The target is a bacterial protein with an ArsR-type helix-turn-helix domain, a fold commonly found in DNA-binding transcriptional regulators.

Target sequence: MNREEIHRIHEIDEAKLSDLAELFKMFGDTTRVKILYDLFSGEKSVSEITEDLDMNQSAISHQLKILKTAKLIRSRREGKAMIYSLADDHVKTIILMGKEHIEE

The binder was a 90-residue minibinder, which began as: SLLRQAIAAIVEFQEQNPDMSEEEKDALSDIGYELVQALEAQGGPPSAGKKRDRLAVLLNILFDPDVEDPEDIEELREEIMEILEELDQQ

Predicted complex (target, then binder):
């Protein structure tokens, strides 16, 4: 690795590194990982996620707000319900890579 | 009760401040969640539990930055206030 390549590696913005660290903190919570894993099969309402995970709706709704603020999930309105899905395939990939690592 | 009055105040603040920032919405959503958890801790009949769960969901949607349709927002406020009245009668 030459000097120019080393400088490019060290040019990572401090703000972007902080954002990356905050992103990984989202995956450091069991409930949030369970919700993300539950959404692998497709979009779901709060009620569907609640039923799948056997938790109360207020707890799930709160975690969904946290995940949406972190851009790990997205939502759309359907009538009187809010429907949630994974933001993109990268979220699924991160979880599956972590699962593969711990199963080694 | 003071907890229900606090939730009503949050809803009234949202009505008076439709242009609040995403940071303010996030903070009020967190406060709303905590107030509903405090109501949960007071206990009550099983029907109150369902109302409290619905209340928490509605507060989360009310303060969601992507929910911008004024008719949807007014309907959310109305349903929240109806639930608060029903809980107040217990």

The site on the target ran along a helical stretch (N56 and Q57 through S58, S61 and H62 to K65 and K68) and onto neighboring strands and a loop (S75, R77, K80 and M82). The binder faced it with helices 2, 3 and 4 and the loop between helices 3 and 4. All structures and binding effects here were predictions from computer models, with nothing measured. Each design was built on the running best and compared with it, and replacements always refer to the binder.

The first design combined S29A, Y33F, V57R and D64E, and it scored far below the starting sequence. Originally, the binder's S29 lay against target K65, Y33 against target S58 and H62, and V57 against target Q57, while D64 formed a salt bridge with target K68. The variant could not be placed reliably on the target. An arginine near a lysine-bearing surface was one possible problem, but the four changes could not be judged separately.

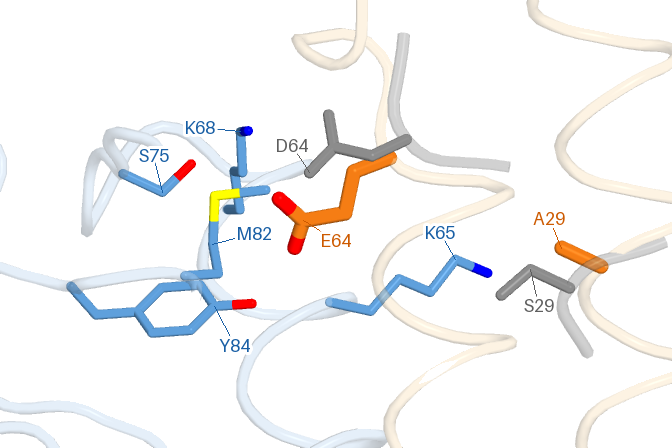
Binder replacements D64E and S29A laid onto the earlier pose near target K65, K68 and M82, with old side chains gray, new ones orange and target residues blue. Dashes in these pictures mark polar contacts in a single prediction; the text counts only contacts that most of the models share.

A56L, tried alone, was predicted to impair binding. The binder's alanine had rested against target S58, and with leucine the binding geometry became uncertain. A branched, greasy side chain may have been an awkward match for that small polar neighbor.

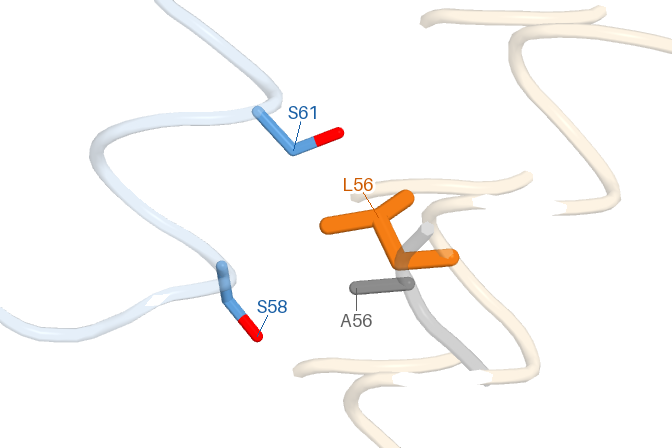
Binder replacement A56L beside target S58 and S61.

V57L also ranked lower. The binder's valine had touched target Q57, and the leucine version gave no dependable model of the complex. Both residues are hydrophobic, so the likelier issue was shape: leucine reaches farther and branches one carbon later.

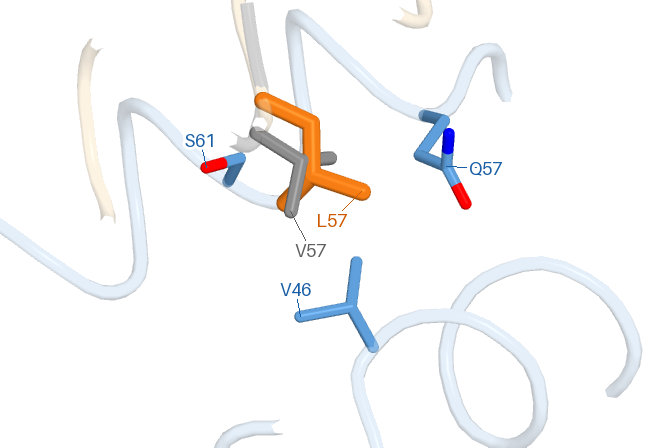
Binder replacement V57L with target V46, Q57 and S61.

D30H, Y33N, Q37T and D53Y together brought a large predicted loss. On the binder, D30 had paired with target K65, Y33 had covered target S58 and H62, Q37 had hydrogen-bonded to target S58, and D53 had touched target Q57. No clear arrangement emerged afterwards. The set removed two negative charges and shortened two contacting side chains, any of which could have mattered.

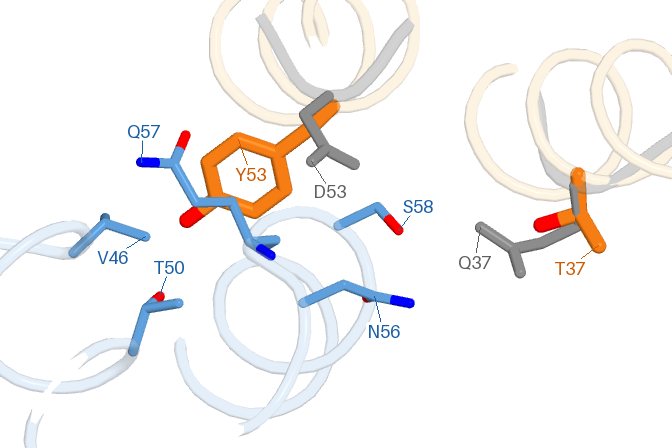
Binder replacements D53Y and Q37T laid onto the earlier pose near target N56, Q57 and S58.

The next design, D30E with D53L, scored far below the running best, and its position on the target was unresolved. Glutamate preserved the charge that binder D30 had offered target K65, whereas leucine took away the polar group that binder D53 had held beside target Q57. That made D53L the more obvious chemical suspect, although it was not tested alone.

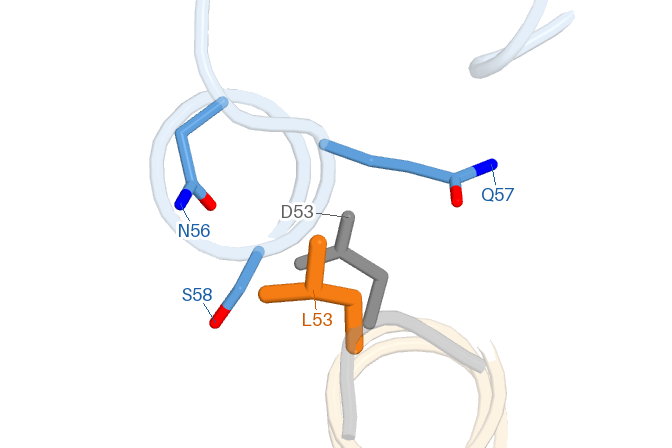
Binder replacement D53L near target N56, Q57 and S58.

Pairing Q37E with A56E was predicted to be harmful. Both original binder residues had met target S58, the glutamine through a hydrogen bond and the alanine through simple contact. The new complex was too uncertain to read, but two carboxylates around a neutral serine would plausibly have been poorly compensated.

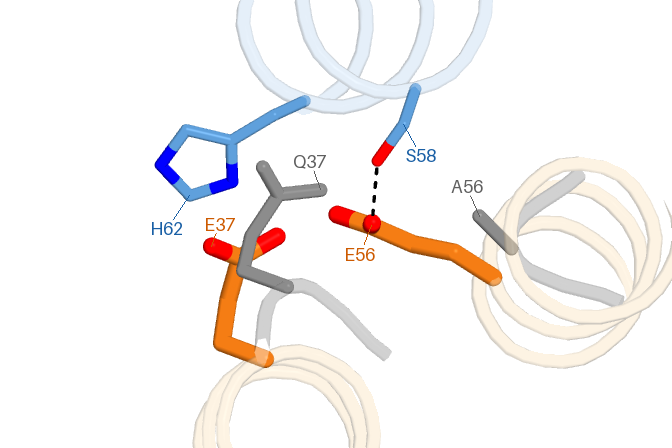
Binder replacements A56E and Q37E with target S58 and H62.

D66K ranked far lower. The aspartate in the binder's loop had made a salt bridge with target K68, and reversing its charge left no convincing docked structure. The simplest inference was that an attraction had become a repulsion between lysines.

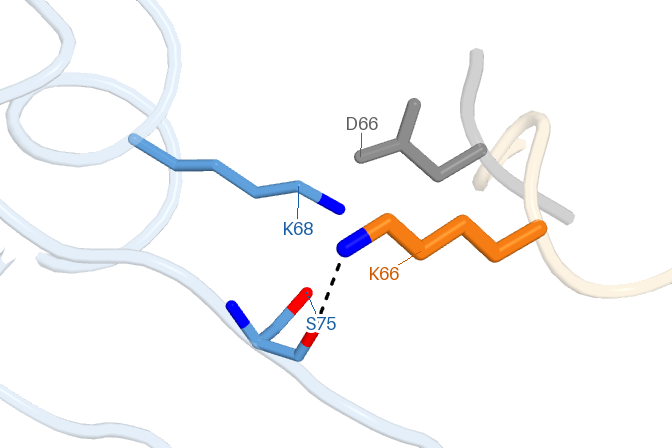
Binder replacement D66K with target K68 and S75.

D30R plus D64L was predicted to impair binding severely. These binder aspartates had formed salt bridges with target K65 and K68, respectively. One became positive and the other hydrophobic, and the model no longer settled on a binding mode. Lost charge complementarity was a reasonable explanation, though each replacement's share was unknown.

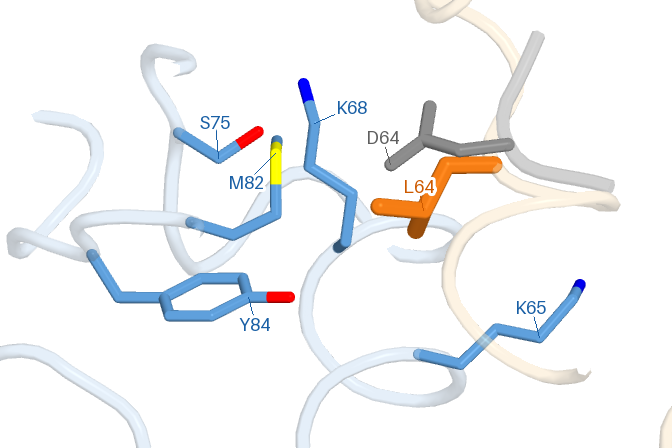
Binder replacement D64L near target K65, K68, M82 and Y84.

I61E scored above the starting sequence and became the running best. The binder's isoleucine had leaned on target M82. Glutamate kept that contact and added a salt bridge with target R77, probably because its methylene groups could lie along the methionine while its charged tip reached the arginine. Elsewhere, binder D66 gained a hydrogen bond to target S75, and binder E75 gained a salt bridge with target K80.

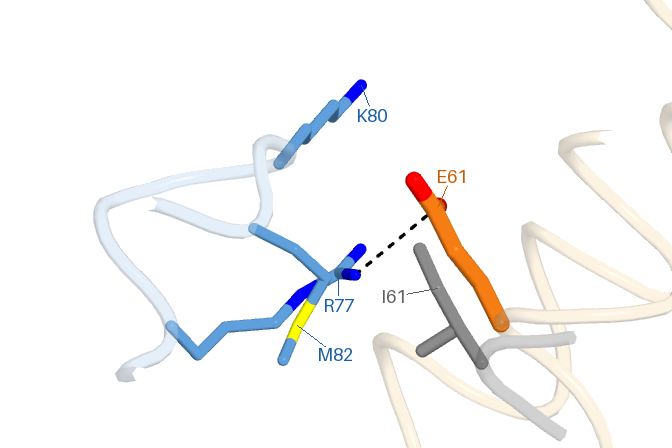
Binder replacement I61E with target R77, K80 and M82.

D53N was predicted to be harmless but brought no clear gain, so it was not kept. In the running best, the binder's aspartate touched target N56. Asparagine hydrogen-bonded to that residue and to the backbone of target S58, and it contacted target Q57, while binder D66 lost its bond to target S75. The tie suggested that a small polar side chain could serve here with or without a charge.

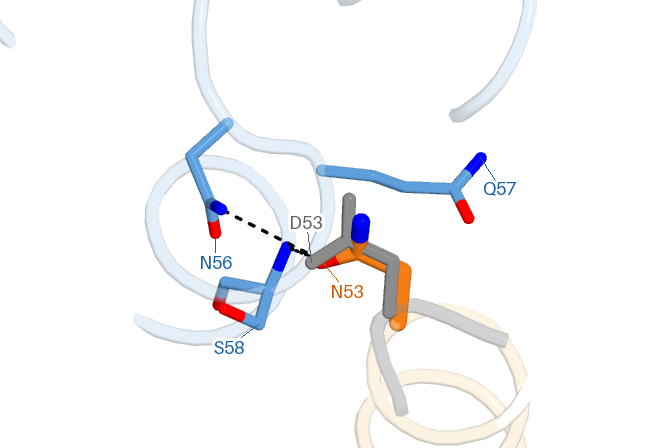
Binder replacement D53N among target N56, Q57 and S58.

With E75W came a predicted gain, and the replacement was carried forward. The binder's glutamate had formed a salt bridge with target K80, and tryptophan lay against the same lysine instead. Binder V67 meanwhile lost contact with target R77. Lysine has a long hydrocarbon stem as well as a charge, and covering it with a broad ring may have been worth more than an exposed ion pair.

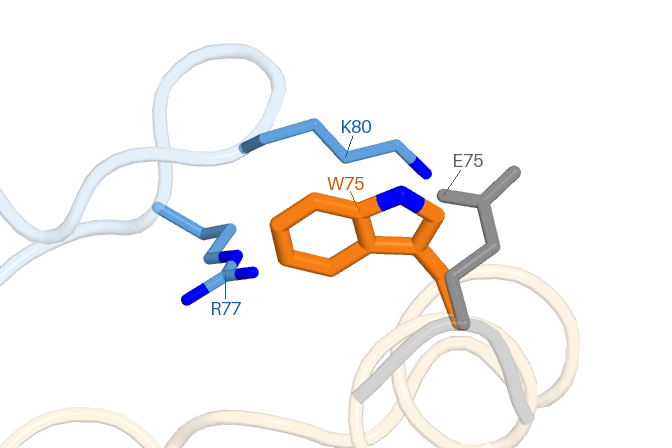
Binder replacement E75W beside target R77 and K80.

A design carrying Q5E, D30E, E40M and A56Y ranked higher and became the running best. The binder's new Y56 spread across target S58, S61 and H62, where alanine had reached only S58. Binder position 30 exchanged its salt bridge with target K65 for a hydrogen bond to target H62. Binder M40 only grazed target N56 and S58, and position 5 had no consistent contact before or after.

Nearby, binder Q37 regained its hydrogen bond to target S58, and binder D53 engaged target N56 and the backbone of Q57, while binder D26 lost a backbone hydrogen bond with target K65. The tyrosine was an appealing explanation, since a flat ring with a hydroxyl might suit this polar patch where leucine had not. Still, the gain belonged to all four replacements together.

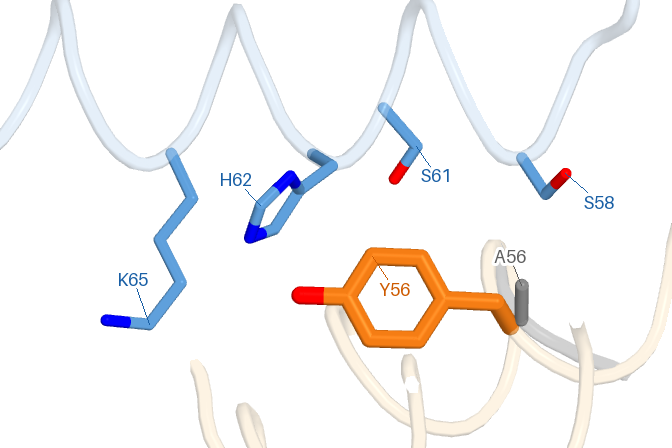
Binder replacement A56Y with target S58, S61, H62 and K65.

D26Q with D66E produced a large predicted loss. Binder D26 had been paired with target K65, and binder D66 with target K68 and S75. The variant's placement was unreliable. Neutralizing the first aspartate could have removed a useful attraction, and lengthening the second could have spoiled the loop's fit, but the design did not distinguish these possibilities.

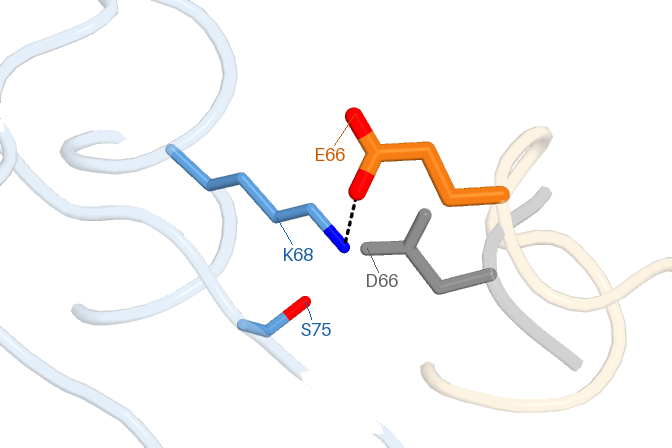
Binder replacement D66E near target K68 and S75.

D72A scored below the running best. The binder's alanine still touched target R77 but could not make the aspartate's salt bridge. Binder D66 also lost its hydrogen bond to target S75, and a new contact between binder V57 and target V46 evidently did not compensate. The charge beside that arginine seemed to matter.

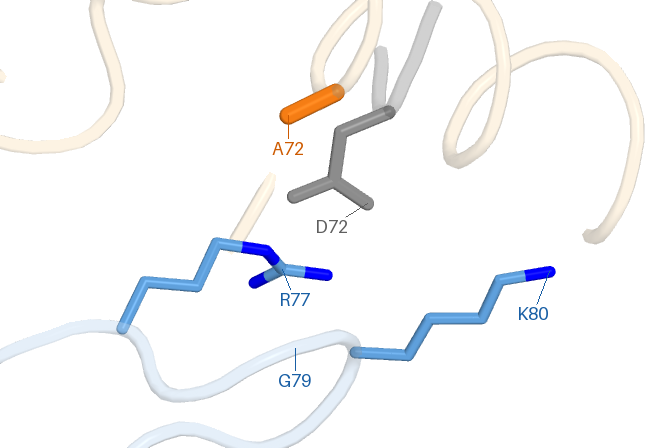
Binder replacement D72A with target R77, G79 and K80.

On its own, D64E ranked far lower. The binder's aspartate had both paired with target K68 and rested against target M82, and glutamate retained only the salt bridge. That small difference did not fully explain so large a drop, but it suggested that the loop needed aspartate's shorter reach as well as its charge. This replacement might also have contributed to the first design's result.

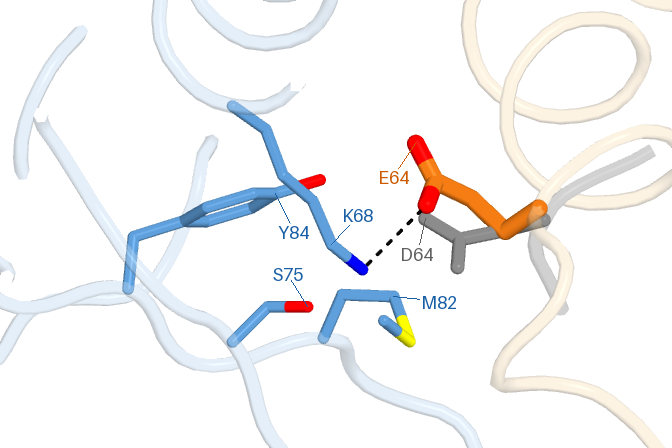
Binder replacement D64E among target K68, S75, M82 and Y84.

Y33R and N60Q together were predicted to be very harmful. Binder Y33 had lain over target S58 and H62, while binder N60 had touched target K65 and hydrogen-bonded to both the side chain and backbone of target S61. No trustworthy complex was obtained. Replacing the ring with a positive charge, or pushing the amide one carbon farther out, could each have disrupted this central patch.

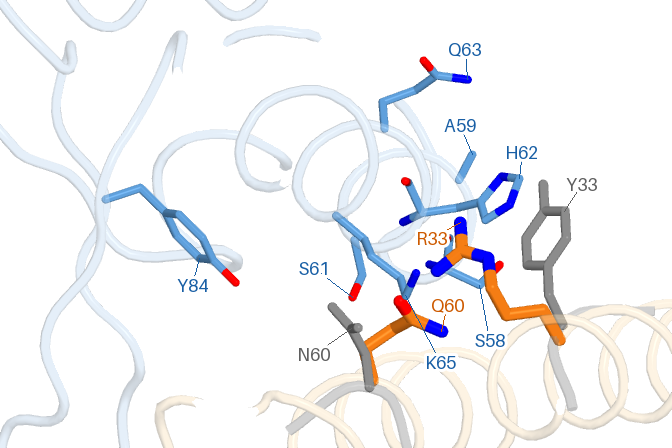
Binder replacements Y33R and N60Q laid onto the earlier pose near target S58, S61, H62 and K65.

S29R with R52A was predicted to improve binding, and both were kept. Like the serine before it, binder R29 lay against target K65, and binder position 52 had no persistent target contact in either form. Binder V57 picked up target V46, while binder N60 lost touch with target K65. These contacts did not clearly explain the gain. They did show that a positive side chain could be accommodated beside this lysine, perhaps helped by the binder's nearby D26 and E30.

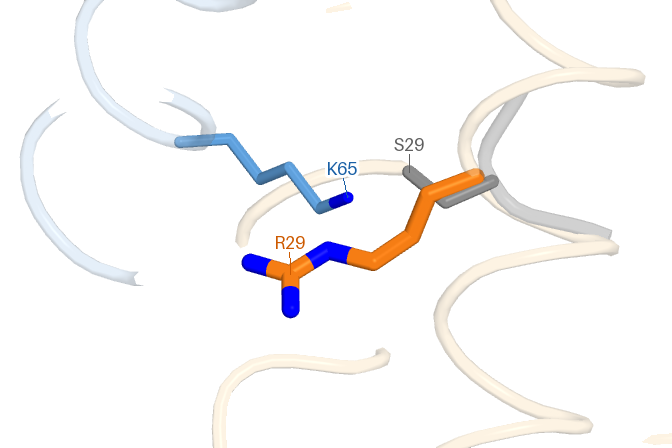
Binder replacement S29R beside target K65.

Q37E alone scored far below the running best. The binder's glutamine had hydrogen-bonded to target S58, whereas glutamate made no lasting contact. Binder V57 also lost target V46, and binder D64 lost target M82. Glutamate is about the same size as glutamine but is charged and cannot ordinarily donate a hydrogen bond, so the neutral amide appeared important. That agreed with the earlier loss from Q37E with A56E.

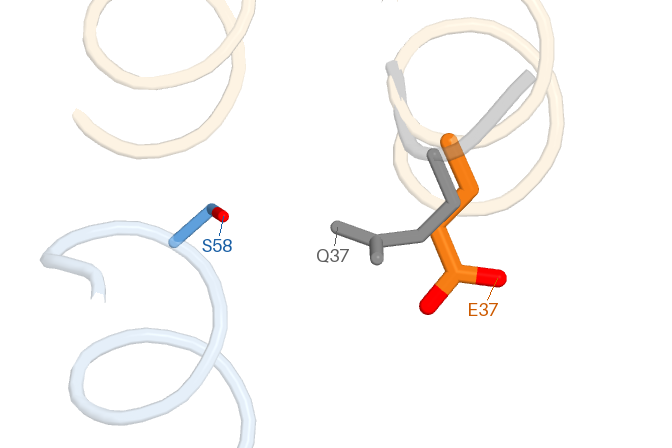
Binder replacement Q37E beside target S58.

The overall best carried Q5E, S29R, D30E, E40M, R52A, A56Y, I61E and E75W. It ranked far above the starting design, and its interface was predicted with confidence.

Final sequence: SLLREAIAAIVEFQEQNPDMSEEEKDALREIGYELVQALMAQGGPPSAGKKADRLYVLLNELFDPDVEDPEDIEWLREEIMEILEELDQQ

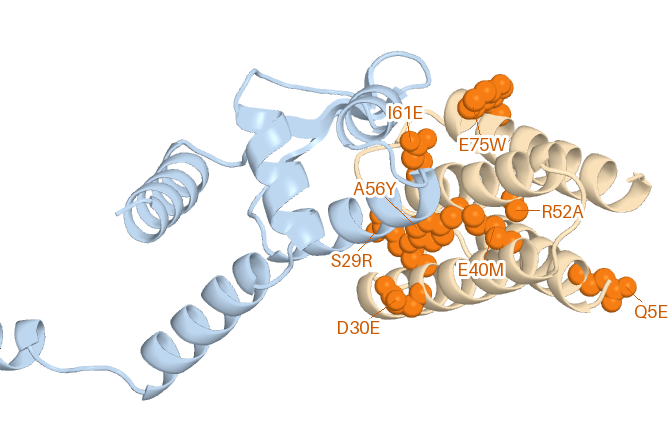
The whole final complex, with the target pale blue, the binder pale orange and side chains that differ from the start shown as orange spheres.

Overall, the predictions favored well-placed acids facing the target's basic residues. In the final model, binder D26 and E30 paired with target K65, D64 and D66 with target K68, E61 with target R77, and D72 with target R77 and K80. Single replacements supported the binder's E61, D64, D66 and D72 most directly. Target K80 also suited an aromatic cover, supplied by binder W75.

Around target N56 to H62, the predictions favored aromatic and hydrogen-bonding side chains on the binder: tyrosines at 33 and 56, glutamine at 37, asparagine at 60, and aspartate or asparagine at 53. A compact valine at binder position 57 fitted against target V46 and Q57. The evidence for the tyrosines and N60 was less direct, since it came from combined replacements.

The changes to avoid on the binder, by these predictions, were lysine at 66, alanine at 72, leucine at 56 or 57, and glutamate at 37 or 64. Even on this positively charged site, an acid was favored only where its position and length suited its partner.